# Fitting an antibody Fv to a DUF5655 domain

How does an antibody grip a surface where aromatic rings lie among charged side chains? Burying nonpolar surface is generally favorable, but a polar group taken out of water needs a new partner. This site on a bacterial DUF5655 domain-containing protein poses both demands.

Target sequence: MNNPNVDEFLSSLKTFLKNYLTQYKIDFLIKTPKSLKANIHLNEKFFIAVRYNARNGRMDFSLIQDNKRIFGYDNLKEWHYHPYKNPSEHISCDKPSTDKILYEIKKVFEAAK

Starting design: VH: QVQLQESGPGLVKPSETLSLTCTVSGFSVSGYFLHWVRQAPGKGLEWLGVILLAGITVYNTPFTSRLTISVDTSKNQFSLKLSSVTAADTAVYYCARENIGYFDHWGQGTLVTVSS VL: EIVLTQSPDFQSVTPKEKVTITCRASQSVIGYLHWYQQKPDQSPKLLIKHVSTLQSGIPSRFSGSGSGTDFTLTINSLEAEDAATYYCQQGFYNPFTFGQGTKLEIK

Predicted starting complex, target first:
């Protein structure tokens, strides 16, 4: 029911990262008990931008290639995702689990690299 | 209610292109990873490929030169084209919806026979 | 490519008996091992996802177990309707792969 704090969110995130990715480096831009802004570097051209606010449950997961979002999910107004061919497009969806989001990002990353 | 339904010609001549369409309802093709799987008569299941969100495709290695999977979001459909078919391509073709590594829904399957 | 090897290929079984089907992966699939049932002239039906999670609507006599590369599907008290071909599938690596199938028949 309650939104996890940043440490709980990050612990869960790291579990999925270890399951899906062999190599990554997390660069923390903001890390407080209630706010997370991190870039998870997969290689020189790709990173996952993760934004999480525990106060309101807002989340953004974006796969970035060469400084362009190529795929991602966020819930700024409602849950939606940004398809690879049209990354500025907002496609409404049900609330995805973090597991689903990272599984799909892994698959898109593997296909795009 | 989630449904997938394959359609297309049941008979294709050798060297021609096999073309199938999967029409879905109860979900949007643009929201899921969507797969084609086939099964030759009396044989096991063979994965052909997937179209990921936003149109990236991954094909099984033997099919990379002959297989095209595409999506039509306006019709809520995705499709299969397999070029230069032979008798070895005779099979029941299934479309399937993925959820985190497994197929939670399958079409009923459509038999395609490759014969002169 | 991940090769999934099932055992046995075929088994003739008596109702109410316990049935065990194994699936061995050529390398770890990190818990992305799933089981399907396919009856003649029907599409596959998901039984168990992620090793041991029973799909909604599937009878509790079906169970899955395993870790690493060795996985097992168990039917604890076989019923006549369970006569079918069973497949394991991995979905962690592309290409997705299936085991060769195990056909169960009723004696």
């Amino acid at each position: 029911m309650n939104n996890p704090n940043v440490d709980e969110f990050l612990s869960s995130l790291k579990t999925f990262l270890k399951n899906y990715l062999t190599q990554y480096k997390i660069d923390f831009l903001i890390k407080t008990p209630k706010s997370l802004k991190a870039n998870i570097h997969l290689n020189e051209k790709f990173f996952i931008a993760v934004r999480y606010n525990a106060r309101n449950g807002r989340m953004d997961f974006s796969l970035i290639q060469d400084n362009k979002r190529i795929f991602g999910y966020d819930n700024l107004k409602e849950w939606h995702y940004h398809p690879y061919k049209n990354p500025s497009e907002h496609i409404s969806c049900d609330k995805p689990s973090t597991d689903k989001i990272l599984y799909e990002i892994k698959k898109v990353f593997e296909a795009a690299k | 209610q989630v449904q997938l339904q394959e359609s297309g010609p049941g008979l294709v001549k050798p060297s021609e292109t096999l073309s199938l369409t999967c029409t879905v309802s109860g979900f949007s093709v643009s929201g899921y990873f969507l797969h084609w799987v086939r099964q030759a008569p009396g044989k096991g299941l063979e994965w052909l490929g997937v179209i990921l969100l936003a149109g990236i495709t991954v094909y099984n290695t033997p099919f990379t030169s002959r297989l095209t999977i595409s999506v039509d979001t306006s019709k809520n459909q995705f499709s299969l084209k397999l070029s230069s078919v032979t008798a070895a391509d005779t099979a029941v073709y299934y479309c399937a919806r993925e959820n985190i590594g497994y197929f939670d829904h399958w079409g009923q399957g459509t038999l395609v026979t490759v014969s002169s | 490519e991940i090769v999934l090897t099932q055992s046995p290929d075929f088994q003739s079984v008596t109702p109410k008996e316990k049935v065990t089907i194994t699936c061995r992966a050529s390398q770890s699939v990190i818990g992305y091992l799933h089981w399907y049932q396919q009856k003649p002239d029907q599409s596959p039906k998901l039984l168990i996802k992620h090793v041991s999670t029973l799909q909604s609507g599937i009878p509790s006599r079906f169970s899955g177990s395993g870790s690493g590369t060795d996985f097992t599907l168990t039917i604890n008290s076989l019923e006549a309707e369970d006569a079918a071909t069973y497949y394991c599938q991995q979905g962690f690596y592309n290409p997705f792969t299936f085991g060769q199938g195990t056909k169960l028949e009723i004696k």

All structures and binding effects described here are computed, not measured. Numbering is sequential along each chain. Binder residues carry VH or VL, and residues without a prefix are the target's. Each step is compared with the current lead, initially the starting design.

## VH L52F + A54D + E98I

What happens with VH L52F + A54D + E98I?

The combination is predicted to weaken binding greatly. In the current lead, VH L52 touches V108, VH A54 touches P83, and VH E98 hydrogen-bonds to Y103. Isoleucine cannot make that side-chain bond, but the variant has no reliable pose, so the cause stays uncertain.

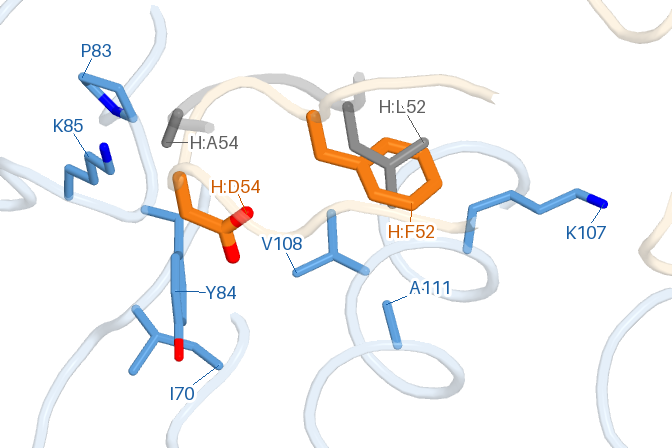
VH A54D + L52F laid onto the earlier pose near P83, Y84 and V108, with old side chains gray, new ones orange and target residues blue. Each close-up shows one of several predicted models, with close polar atoms joined by dashes; the description keeps to bonds found in a majority of the models.

## VH S30R + VH L52F + VL F96P

How does VH S30R + VH L52F + VL F96P fare?

Predicted binding hardly changes. VH R30 adds a salt bridge to E89, and VH F52 spreads across K107, V108 and A111, while VL P96 gives up faint contacts. VH L52F is tolerated here, so it probably does not explain the previous loss alone.

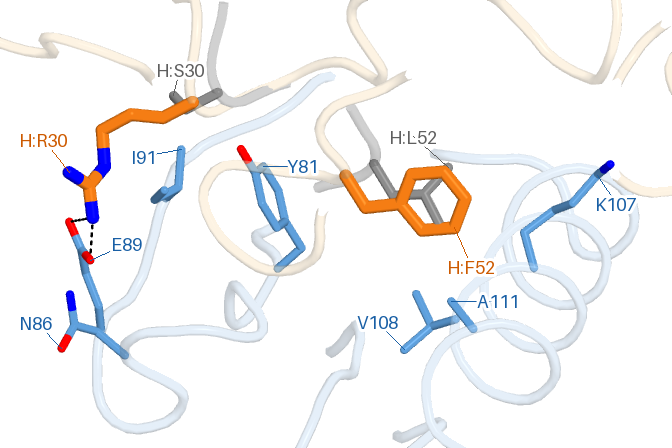
VH L52F + S30R with Y81, E89, K107 and V108.

## VH S30R + A54S

What about VH S30R + A54S?

Modelled binding stays about level. The E89 salt bridge recurs, and the small VH S54 fits against F71, Y84 and V108. Salt bridges compete with water, which may explain why this one brings no evident gain.

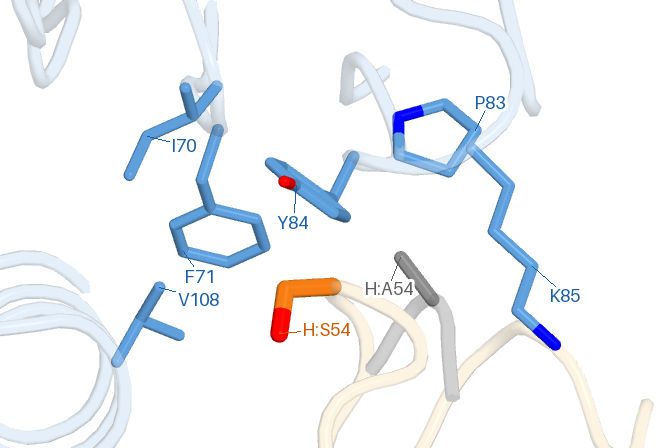
VH A54S with F71, P83, Y84 and V108.

## VH L53N + VL Y93P

Does VH L53N + VL Y93P alter binding?

Little change is predicted. VH N53 keeps the contact with F71 but not Y81, and VL P93 grazes K107 as the tyrosine does. VL F92 loses its backbone hydrogen bond to K106 at no apparent net cost.

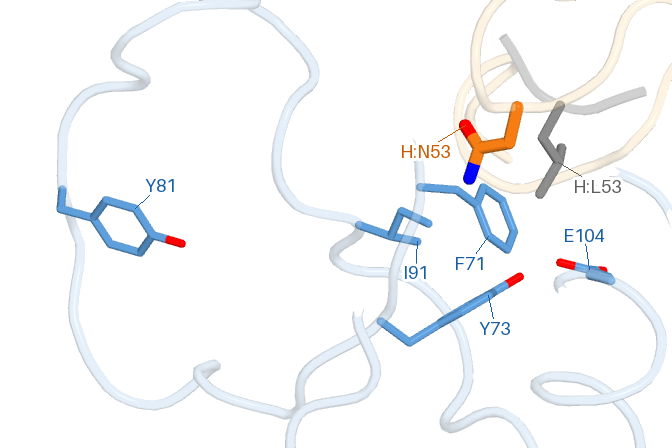
VH L53N with F71 and Y81.

## VL Y32R + G91I

What follows from VL Y32R + G91I?

Binding is predicted to weaken sharply, and the variant cannot be placed with confidence. In the current lead, VL Y32 lies against Y20 and Y103, and the VL G91 backbone bonds to Y103. Charge or bulk may fit poorly beside these rings, though neither is tested alone.

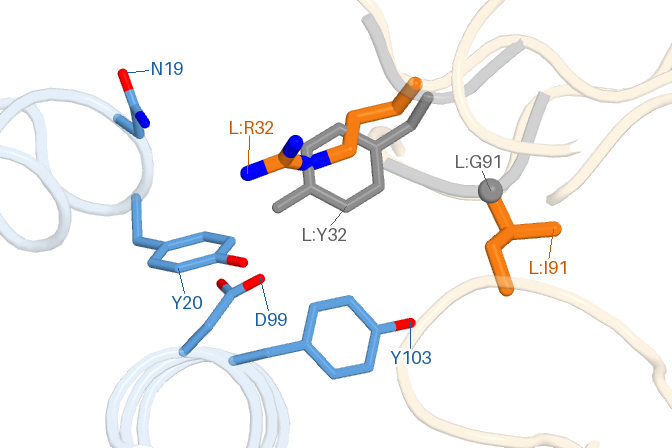
VL Y32R + G91I laid onto the earlier pose near Y20 and Y103.

## VH G101V

What does VH G101V do?

It is predicted to weaken binding. The glycine's backbone hydrogen bond to Y103 gives way to valine packing against Y20 and Y103. The binder shifts, separating VH L53 from F71 and VH I56 from A111, which suggests the original fit has no room for a branched side chain.

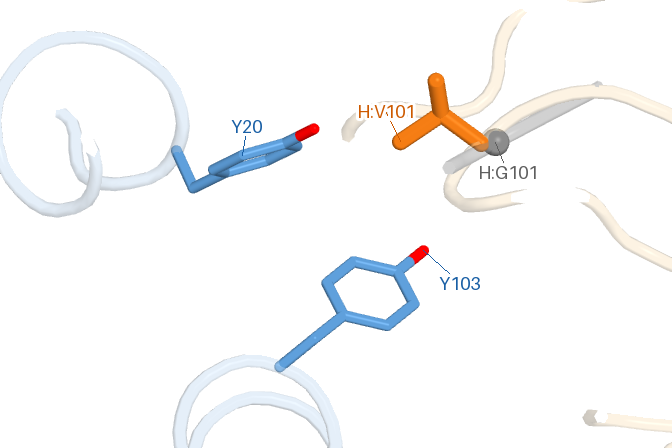
VH G101V near Y20 and Y103, with the old binder laid onto the new pose.

## VH S30T + G31D + G101T

And VH S30T + G31D + G101T?

This set is also predicted to weaken binding. VH T30 loses the bond to Y81, VH D31 finds no stable partner, and VH T101 touches Y103 without the backbone bond. The pose moves again, consistent with crowding at VH 101, although the other substitutions may contribute.

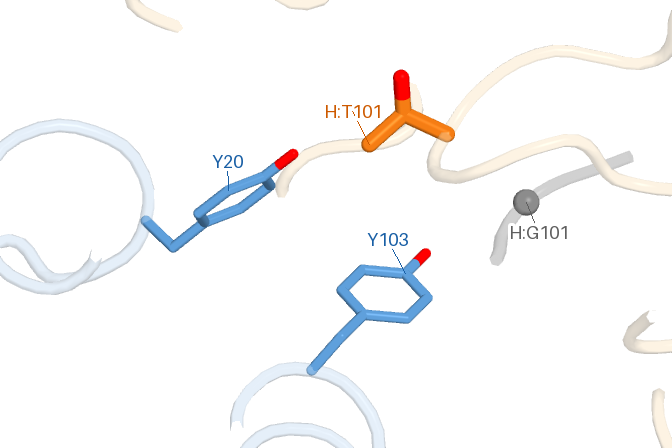
VH G101T with Y20 and Y103.

## VH F33P + E98D

How does the design respond to VH F33P + E98D?

The pair is predicted to strengthen binding and enters the current lead. VH F33 spans Y103, E104 and K107, whereas proline touches just E104. The shorter VH D98 keeps the hydrogen bond to Y103. Smaller residues may let VH settle better, since VH A54 gains F71 and a backbone bond with Y84, even as some VL contacts disappear.

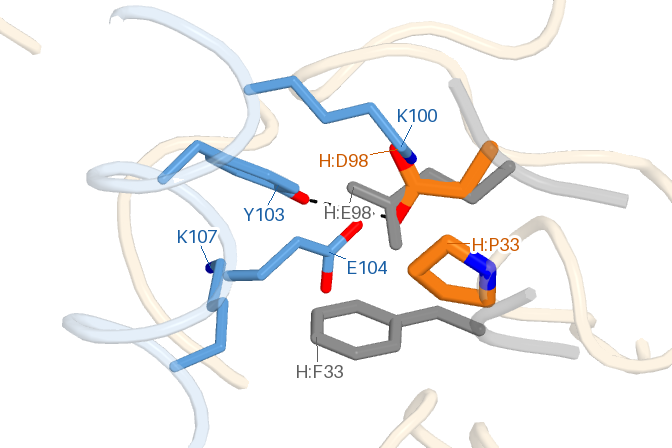
VH F33P + E98D with Y103, E104 and K107.

## VH S30M + VL G31K + VL Y93V

What is the effect of VH S30M + VL G31K + VL Y93V?

Together they are predicted to strengthen binding, and all are carried forward. VH M30 retains the backbone bond to Y81 and reaches I91. VL K31 meets N19 where glycine has no steady partner, while VL V93 remains peripheral. Added packing plausibly helps, but no single substitution can take the credit.

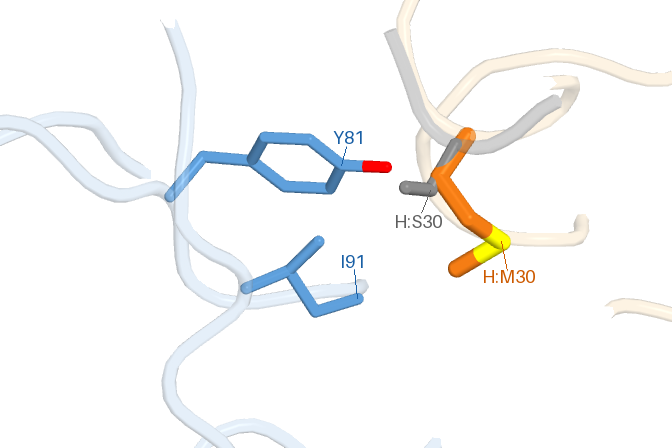
VH S30M with Y81 and I91.

## VH A54M + I56S + V58L

Where does VH A54M + I56S + V58L take the design?

A large weakening is predicted. VH M54 keeps F71 but loses P83 and Y84, and VH S56 lets go of Y84 and A111. Although VH L58 rests on A111, the pose shifts. The loop appears to need its close nonpolar fit around Y84.

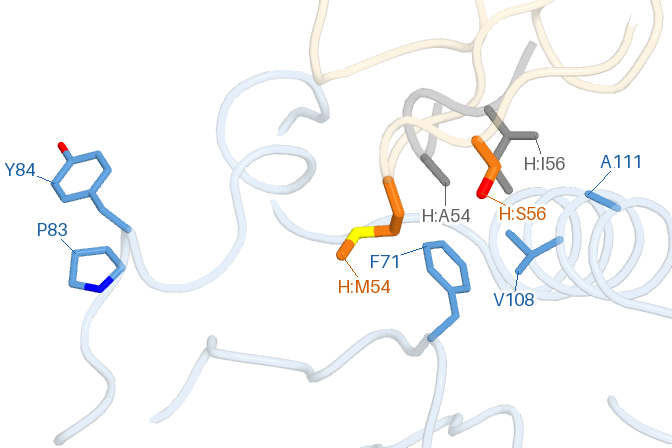
VH A54M + I56S with F71, P83, Y84 and A111.

## VH A54M + VH D98Q + VL K31Q

What comes of VH A54M + VH D98Q + VL K31Q?

These are predicted to weaken binding severely. VH M54 loses F71, P83 and Y84, VH Q98 loses Y103, and VL Q31 loses N19. Methionine at VH 54 is a suspect shared with the previous step, but is never isolated.

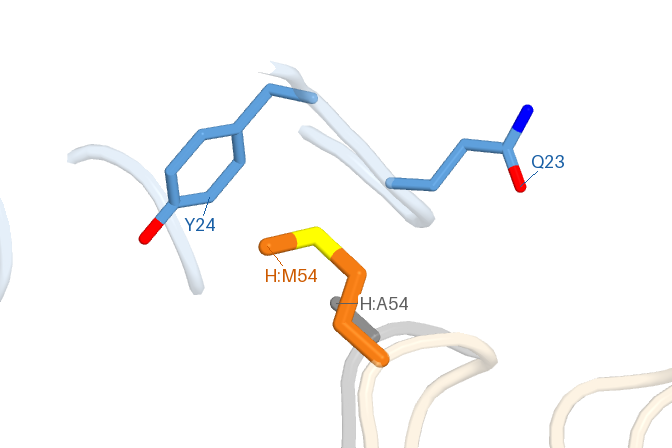
VH A54M with Q23 and Y24, the old binder laid onto the new pose.

## VH L53R

How does VH L53R compare?

Arginine is predicted to weaken binding. It keeps leucine's contact with E104 and adds a hydrogen bond to Y73, but VH M30 loses Y81 and I91, and VH G31 loses its bond to K100. Accommodating the long, charged side chain seems to cost the neighboring loop its hold.

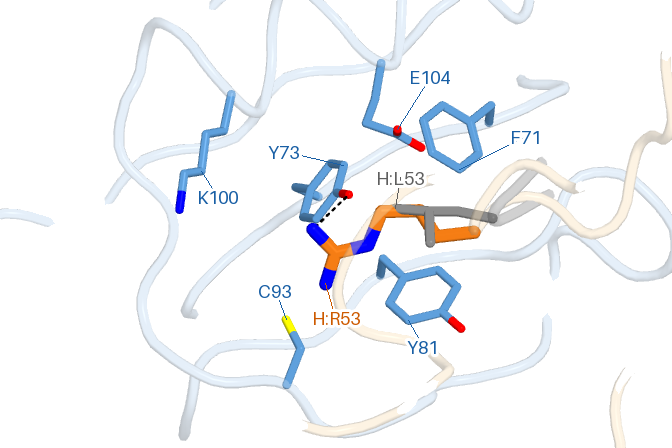
VH L53R with Y73, Y81 and E104.

## VH Y32F

Does VH Y32F make a difference?

Computed binding is essentially unchanged. Either ring only brushes K100, so the hydroxyl probably contributes little.

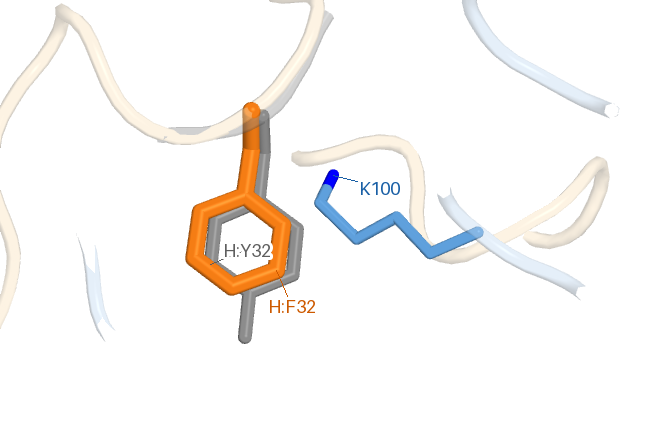
VH Y32F with K100.

## VL I30L

What does VL I30L change?

Predicted binding holds steady. Light contact with K18 and N19 is exchanged for packing against T22, apparently an even trade between similar side chains.

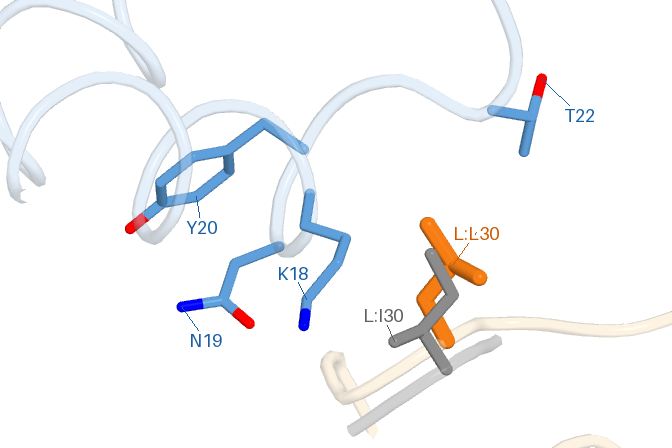
VL I30L with K18, N19 and T22.

## VH A54F + I100Q

How does VH A54F + I100Q turn out?

The pair is predicted to weaken binding greatly, leaving no dependable pose to interpret. In the current lead, VH A54 sits among F71, P83 and Y84, and VH I100 among Y20, D99, K100 and Y103. Crowding at the first position or lost hydrophobic packing at the second could be responsible.

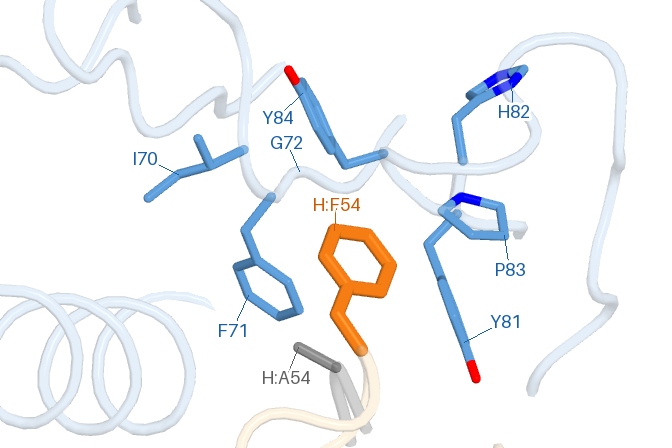
VH A54F with F71, P83 and Y84.

## VL Y32L

What happens with VL Y32L?

This substitution is predicted to strengthen binding and joins the current lead. Tyrosine bonds to the N19 backbone and touches N19 and Y20, whereas leucine nestles against Y20 and Y103. VL I30 picks up N19. A compact nonpolar fit against both rings seems worth more than the hydrogen bond.

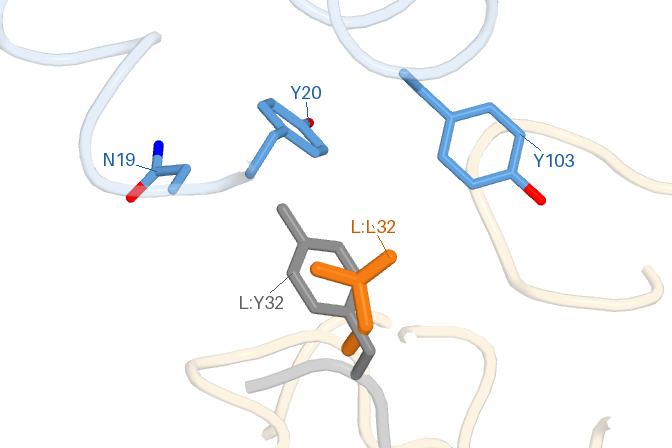
VL Y32L with N19, Y20 and Y103.

## VH L53I

What does VH L53I do?

No clear change in binding is predicted. Isoleucine gives up F71 but still lies against Y81 and E104, suggesting that either aliphatic shape serves. The current lead keeps leucine.

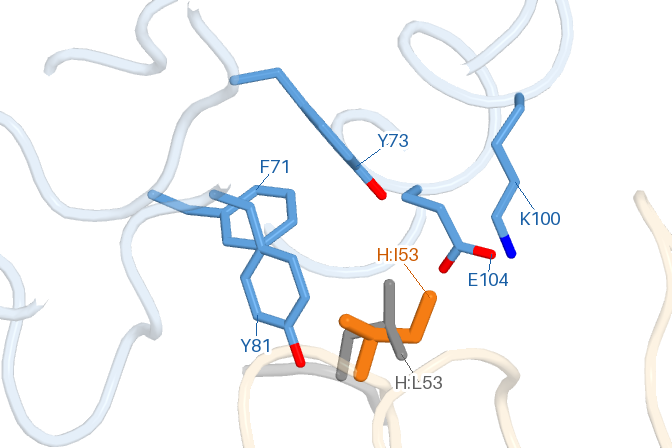
VH L53I with F71, Y81 and E104.

## The resulting design

The best design carries VH S30M + F33P + E98D and VL G31K + Y32L + Y93V. It is predicted to bind far more strongly than the start, with a confidently modelled interface.

Final sequence: VH: QVQLQESGPGLVKPSETLSLTCTVSGFSVMGYPLHWVRQAPGKGLEWLGVILLAGITVYNTPFTSRLTISVDTSKNQFSLKLSSVTAADTAVYYCARDNIGYFDHWGQGTLVTVSS VL: EIVLTQSPDFQSVTPKEKVTITCRASQSVIKLLHWYQQKPDQSPKLLIKHVSTLQSGIPSRFSGSGSGTDFTLTINSLEAEDAATYYCQQGFVNPFTFGQGTKLEIK

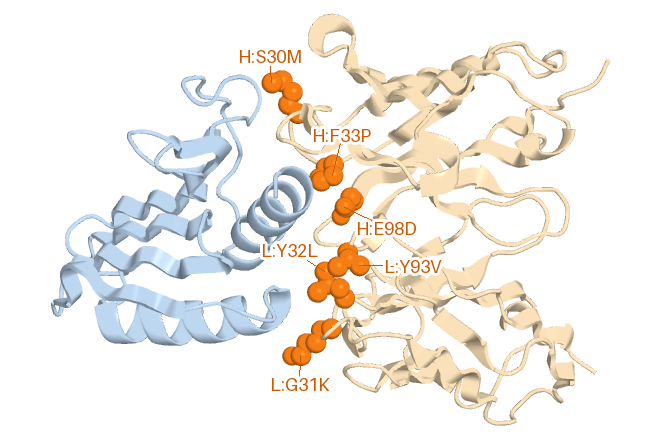
The whole final complex, with the target pale blue, the binder pale orange and side chains that differ from the start as orange spheres.

## What does this target want from a binder?

Around Y20 and Y103, the predictions favor aliphatic packing from VL L32 and VH I100, with hydrogen bonds to Y103 from VH D98 and the backbone of VH G101. Nearby, compact VH P33 is favored in combination with VH D98. VL G91 and VL F92 supply backbone bonds to K107.

Across F71, Y81 and Y84, they favor a small residue at VH 54, flanked by nonpolar VH L53 and VH I56, although VH 53 also accepts isoleucine or asparagine. VH M30 extends the packing to I91.

The predictions argue against branched side chains at VH 101 and arginine at VH 53. Less directly, combined substitutions warn against bulk at VH 54 or VL 91, charge at VH 54 or VL 32, polar replacements at VH 56 or VH 100, and losing the acid at VH 98.